Engineer: The target is a Rieske (2Fe-2S) protein from Alphaproteobacteria: MSAAPAPGTVLGRLDALEDGKGKVMHGGPGGTFVVRSGDEAFAWRNLCPHAGMPLAMPDGRVLVHQGQNIVCPVHGASFDVRSGACTGGPAAGDELTAVPVDVVNGEIIVR

The starting minibinder is: MKKYFYIELPDGKKAYIKIEIKDNVIKVEIDVKNAPGMKGVKPAHVLLMVEEMQKYPEYFFKTFGIRLIEQ

Backbone model:
């Protein structure tokens, strides 16, 4: 697990993401993924709290259902895109670790 | 559509997964007795998981000891 990105770090451009989709954008497989919701972006550490393993697939994609639920591909734990709270599956009471970001002039920047 | 799978788990157990899609409704039956870690997983999410297991079978096997087998 790489260190969390420091405030001011640019993770990437919002238009590199399709609406309702997510992918790793910083720090490689042990890093940070971003999910786009309209003109907003929500970033999370690439670590499933249930299994202690990466959420992203080997190609960097993160599974997102209907733009609303991030889905762990191994056991199916799901998490709300906006809050990171578990919405289903085996991780009840767990949550993703946030990397707070803003979108500024089309760039996704760590707070 | 109807599809039948089982998942071979690292402990040697096999758990069935049955997926039926009719009139835009996804029905999933999971063998939670043999795969208790999948309890409470939503049907649409099971479909996403199965699709990824089909795309990356070596990743799932080498990393997690999981093999998906279509009936």

Analyst: All structures and outcomes here are computed predictions, judged at the binding interface, and none is measured.

Engineer: What's the binding outcome of M49I in the binder's first helix?

Analyst: A large predicted improvement, so it becomes the template. Like methionine, isoleucine rests against the target's Pro73, His75 and Gly76. New contacts appear elsewhere: binder Met38, Phe64 and Ile66 reach target His75, Pro73 and Val74, respectively. The shorter, stiffer side chain may let the surrounding binder settle closer.

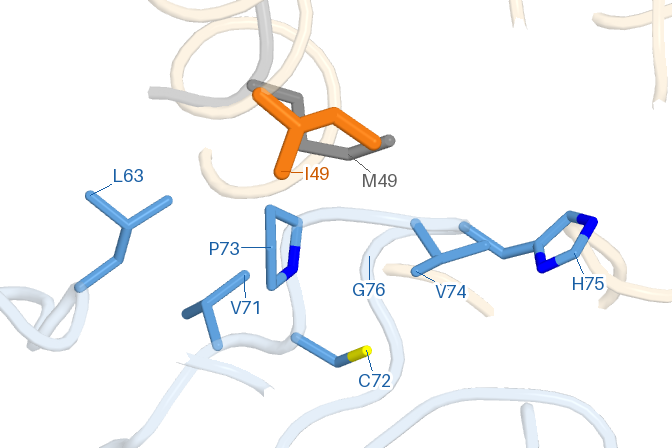
M49I, with the old side chain gray, the new one orange, and target residues including Pro73, His75 and Gly76 blue. Dashes in these pictures mark polar contacts in a single prediction; the text goes by what most predictions agree on, which may be fewer bonds.

Engineer: If we swap in G37H, G40R and A44H, does the binder hold on any differently?

Analyst: Yes, it is predicted to lose much of its hold. In the binder's loop, His37 leans on target His75, which glycine only grazes, and Arg40 keeps the backbone hydrogen bond to target Gly89 while adding packing. On the helix, His44 meets target His65, as alanine does. Added bulk may be the trouble, but no single mutation can be blamed.

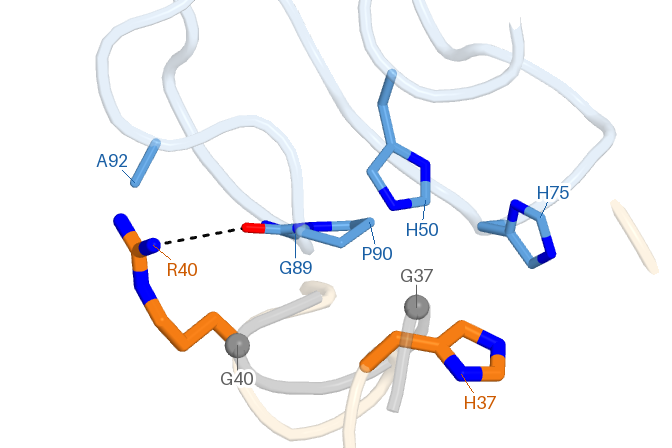
G40R and G37H with target His50, His75, Gly89 and Pro90.

Engineer: Assuming V46A were built, would it beat the template?

Analyst: Probably not; it is predicted to fall short. Neither residue at this first-helix position keeps contact with the target, yet binder Ile49 loses target His75 and binder Ile66 loses target Val74. Valine may support the interface from within the fold.

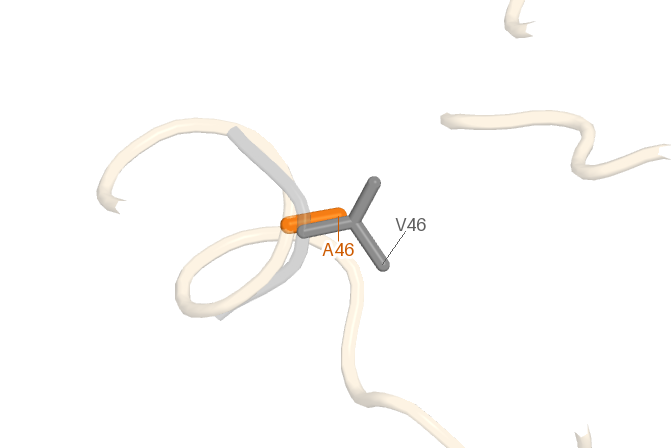
V46A, with no target residue close enough to draw.

Engineer: Does K42Y leave binding intact?

Analyst: No, it severely impairs predicted binding. This loop lysine hydrogen-bonds to the backbone of target Thr87. Tyrosine bonds instead to the target's His75 backbone and lies against Gly76, Gly89 and Pro90. The backbone bond to Gly89 passes from binder Gly40 to Val41, suggesting that the ring pushes the loop out of register.

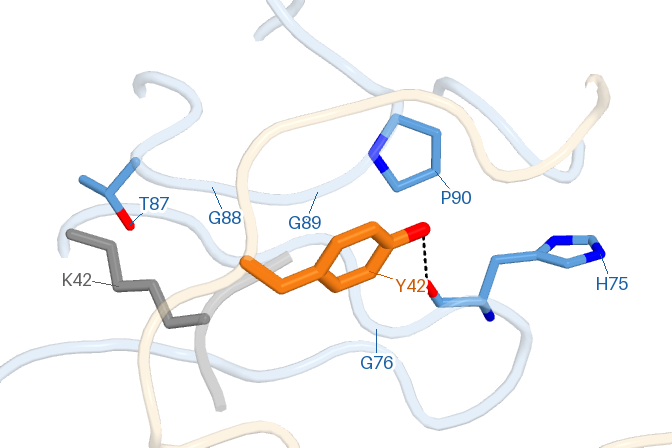
K42Y with target His75, Gly76 and Thr87 through Pro90.

Engineer: If L48V were made, would binding suffer?

Analyst: No, it is expected to hold steady, and the template keeps leucine. From the first helix, leucine touches target Leu63 and Val71, while valine reaches only Leu63. That extra reach seems dispensable.

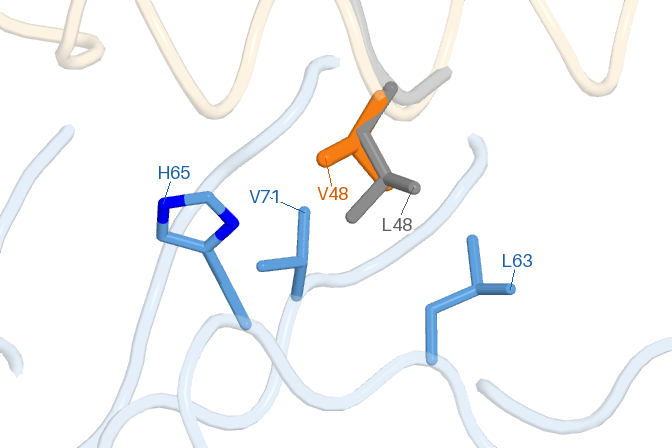
L48V with target Leu63, His65 and Val71.

Engineer: Relative to the template, would M38R be expected to raise or lower binding?

Analyst: Lower it, the prediction says. The loop methionine lies against target His75, and arginine trades that for a hydrogen bond to the backbone of target Val74. Binder Phe64 also loses target Pro73. A charged group may be a poor substitute for nonpolar cover here.

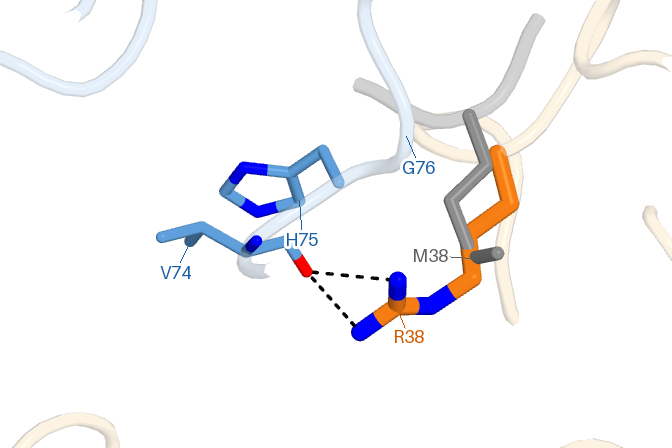
M38R with target Val74, His75 and Gly76.

Engineer: What does E52D do to binding?

Analyst: It brings a large predicted reduction. Glu52, on the binder's first helix, lies along target Met57 and Leu63 and forms a salt bridge with target Arg61. The aspartate variant cannot be placed reliably, so its contacts are unknown. Since the charge is unchanged, glutamate's extra length probably matters.

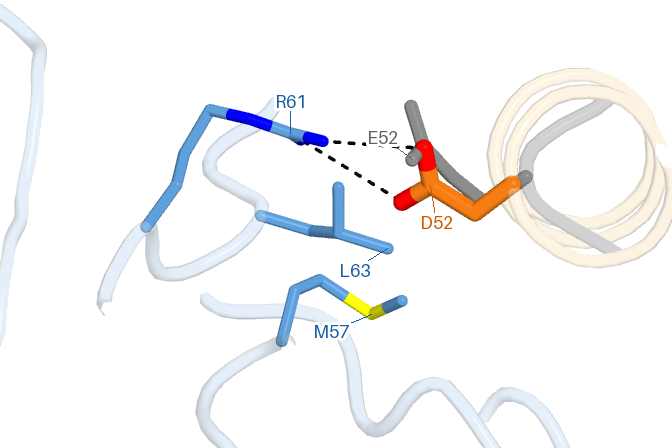
E52D with target Met57, Arg61 and Leu63.

Engineer: If we swap in G40Q, does the binder's hold change?

Analyst: Yes, the modelled hold is far weaker. Glutamine retains the backbone bond to target Gly89 and adds packing there, but binder Met38 leaves target His75 and binder Lys42 loses its bond to target Thr87. Glycine may permit a loop shape or close approach that a side chain disturbs.

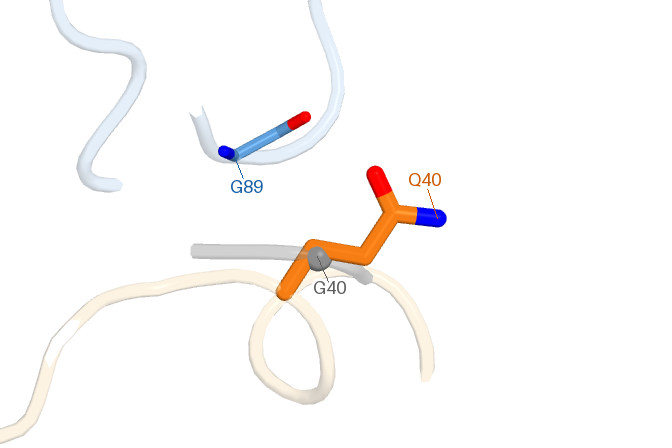
G40Q with target Gly89.

Engineer: Would a T63R variant, if built, beat the template?

Analyst: Probably not; they are predicted to be even, so threonine stays. On the second helix it only brushes target Met53, while arginine reaches target Pro54 to no evident benefit. Binder Ile49 also loses target His75 and Gly76, so those contacts alone seem a poor guide to outcome.

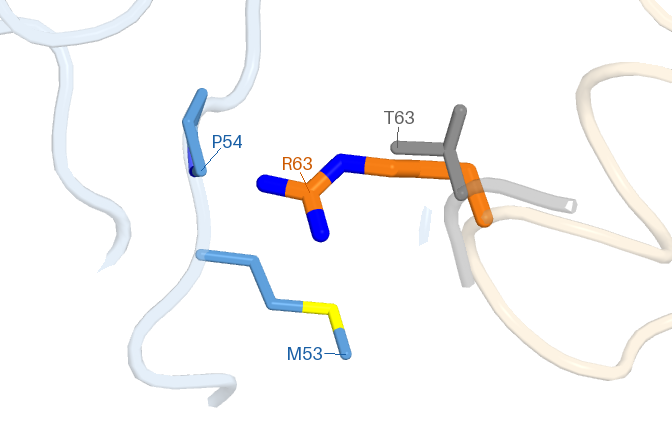
T63R with target Met53 and Pro54.

Engineer: Is binding left intact by V41I?

Analyst: No, predicted binding falls sharply. The loop valine sits on target Gly76, and isoleucine touches target His75 as well, while binder Met38 loses its own contact with His75. Even one extra carbon may crowd this spot.

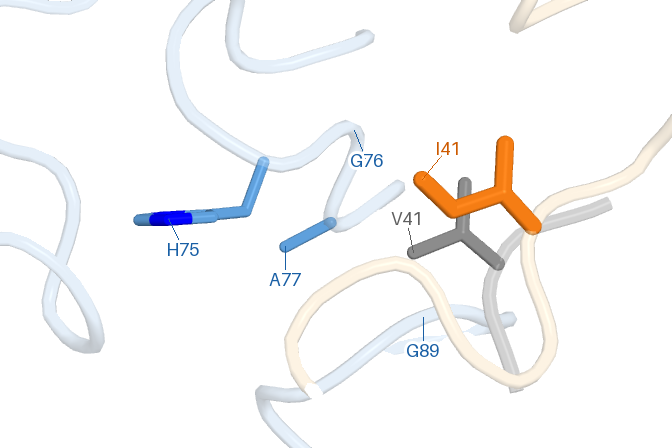
V41I with target His75, Gly76, Ala77 and Gly89.

Engineer: If E20V, G40N and V41I were made together, would binding suffer?

Analyst: Yes, heavily, in the prediction. Position 20, on the binder's second strand, has no lasting target contact either way. Asn40 keeps the bond to target Gly89 and adds packing, Ile41 stays on target Gly76, and binder Met38 again loses target His75. This fits the earlier signs of loop crowding, though the round doesn't separate the mutations.

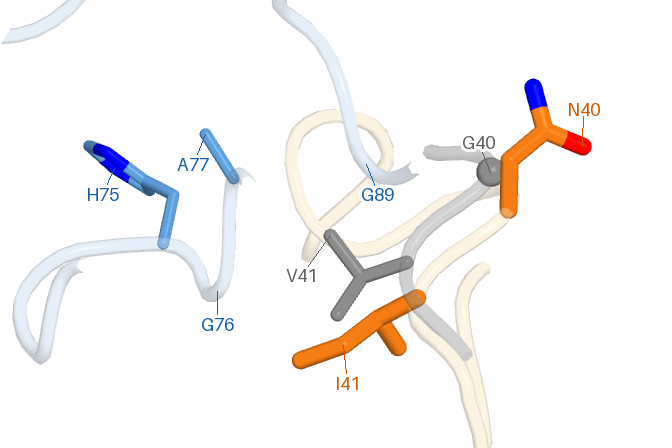
V41I and G40N with target His75, Gly76 and Gly89.

Engineer: Would G40D, V41M and E52K together raise or lower binding?

Analyst: Lower it greatly, by prediction, and no trustworthy bound arrangement emerges. The template's residues contact target Gly89, Gly76 and Arg61, respectively. Lysine would put a positive charge beside that arginine, and the other mutations enlarge sensitive loop positions. Any of them could contribute.

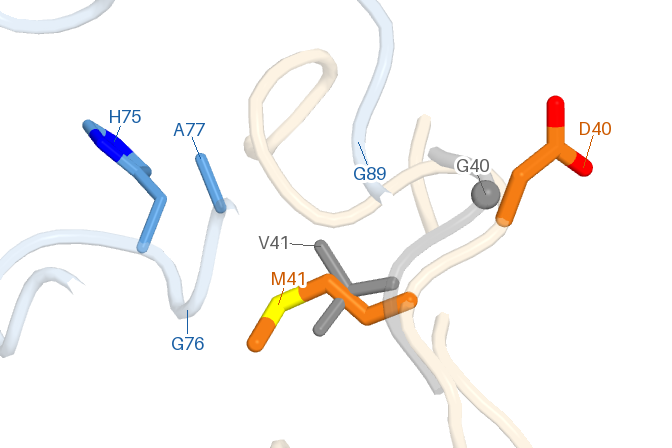
V41M and G40D laid onto the earlier design's pose, with target His75, Gly76 and Gly89.

Engineer: What's the binding outcome of G37E?

Analyst: A predicted improvement, and it joins M49I in the template. Like glycine, the loop glutamate only skims target His50, His75 and Pro90, so its own contacts don't explain the gain. Contacts shift along the binder's first helix: Ala44 gains a backbone hydrogen bond to target His65, Leu48 moves from target Val71 to His65, and Ile49 trades target His75 and Gly76 for Val71.

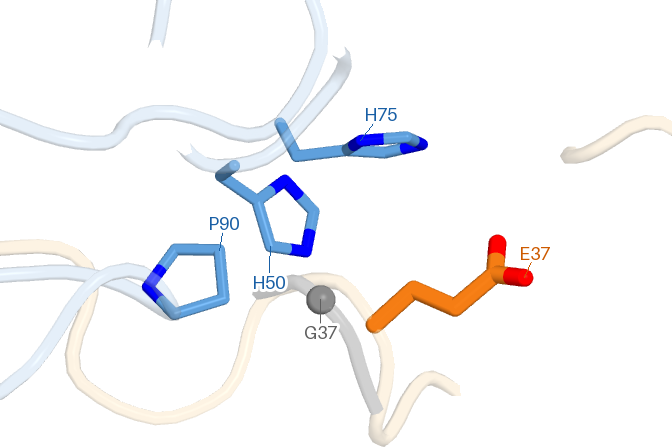
G37E with target His50, His75 and Pro90.

Engineer: If we swap in A44Y, does the binder hold on differently?

Analyst: Yes, its predicted hold weakens, so alanine stays. Tyrosine presses against target His65 in place of alanine's backbone hydrogen bond, and binder Lys42 loses its bond to target Thr87. The ring may be too large for the helix to sit closely.

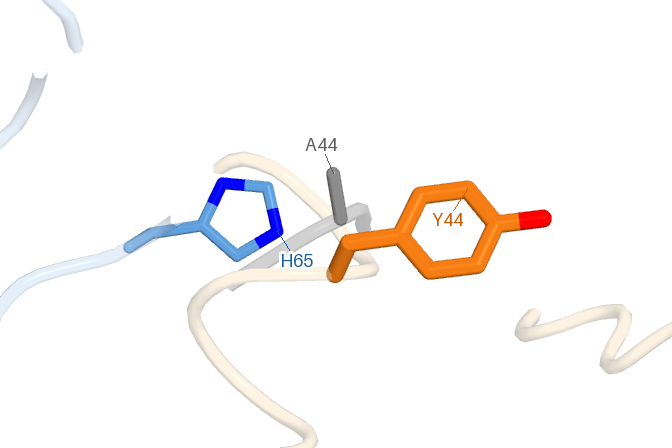
A44Y with target His65.

Engineer: Assuming a variant with Y6V, L9Y and Y56F were built, would it beat the template?

Analyst: Most likely, yes; predicted binding improves, and all three carry forward. On the binder's first strand, position 6 makes no stable target contact either way. Leu9 scarcely reaches target His75, whereas Tyr9 rests on it and hydrogen-bonds to the backbone of target Val74. In a binder loop, Phe56 keeps tyrosine's contacts with target Met57 and Pro58 but, lacking the hydroxyl, touches Asp59 without a hydrogen bond. Binder His45 and Tyr59 gain hydrogen bonds to the target's His65 and Ala56 backbone, respectively. The credit cannot be divided among the mutations.

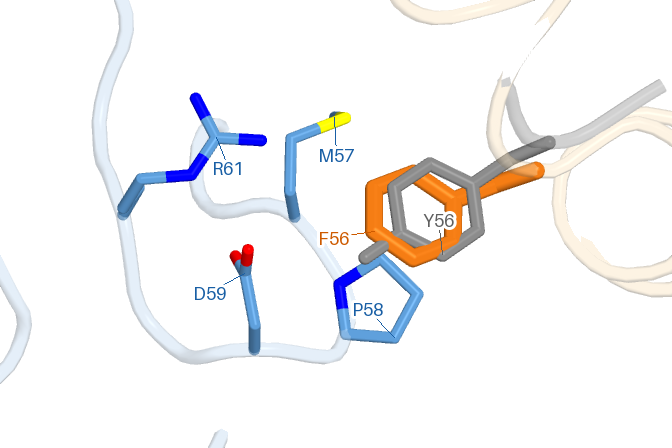
Y56F with target Met57, Pro58, Asp59 and Arg61.

Engineer: Do Y9L, L48Y and F64I together leave binding intact?

Analyst: No, they are predicted to impair it severely. Leu9 still touches target His75 but gives up the bond to Val74. Tyr48 keeps target His65, adds Leu63 and Val64, and bonds to the Val64 backbone. On the second helix, Phe64 covers target Met53, Pro73 and Val74, while isoleucine hardly reaches the last two. Binder Lys55 also loses a salt bridge to target Asp59. The losses may outweigh the gains, or Tyr48 may itself be disruptive.

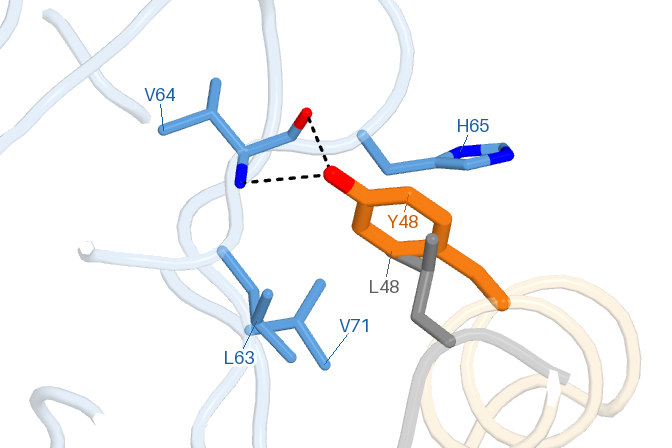
L48Y with target Leu63, Val64, His65 and Val71.

Engineer: Which design comes out best overall?

Analyst: The template carrying Y6V, L9Y, G37E, M49I and Y56F. Its interface is confidently modelled, and it is predicted to bind far better than the start: MKKYFVIEYPDGKKAYIKIEIKDNVIKVEIDVKNAPEMKGVKPAHVLLIVEEMQKFPEYFFKTFGIRLIEQ

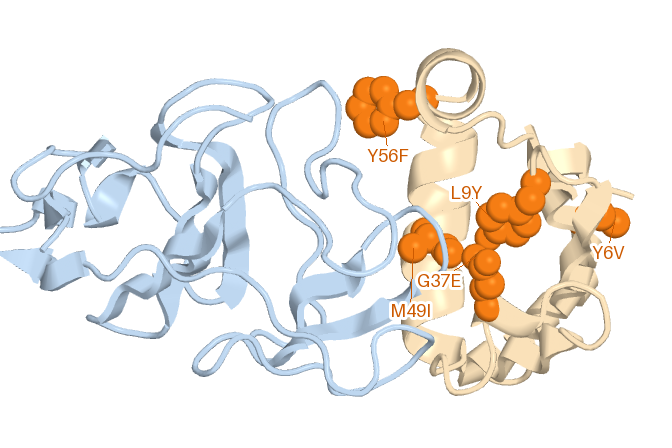
The final complex, with the target pale blue, the binder pale orange and side chains that differ from the start as orange spheres.

Engineer: What does this target want from a binder?

Analyst: The predictions favor nonpolar cover over the target's Met53, Met57, Pro58, Pro73 and Val74, supplied by the binder's branched Ile49 and Ile66 and aromatic Phe56, Tyr59, Phe60 and Phe64. Beside that patch, they favor glutamate at binder position 52, long enough to pair with target Arg61.

Around target His75, the preferred design has Met38, Glu37 and Tyr9, though the tyrosine's benefit is never isolated. At target His65, it has a small Ala44, a hydrogen-bonding His45 and an aliphatic residue at 48. The binder's loop fares best with Gly40 against target Gly89, Val41 against target Gly76, and Lys42 retained.

The predictions discourage enlarging binder positions 40, 41 or 44, putting tyrosine at 42 or arginine at 38, shortening Glu52, and trimming Val46 behind the interface. They often favor a close existing fit over a bulkier residue that adds contacts.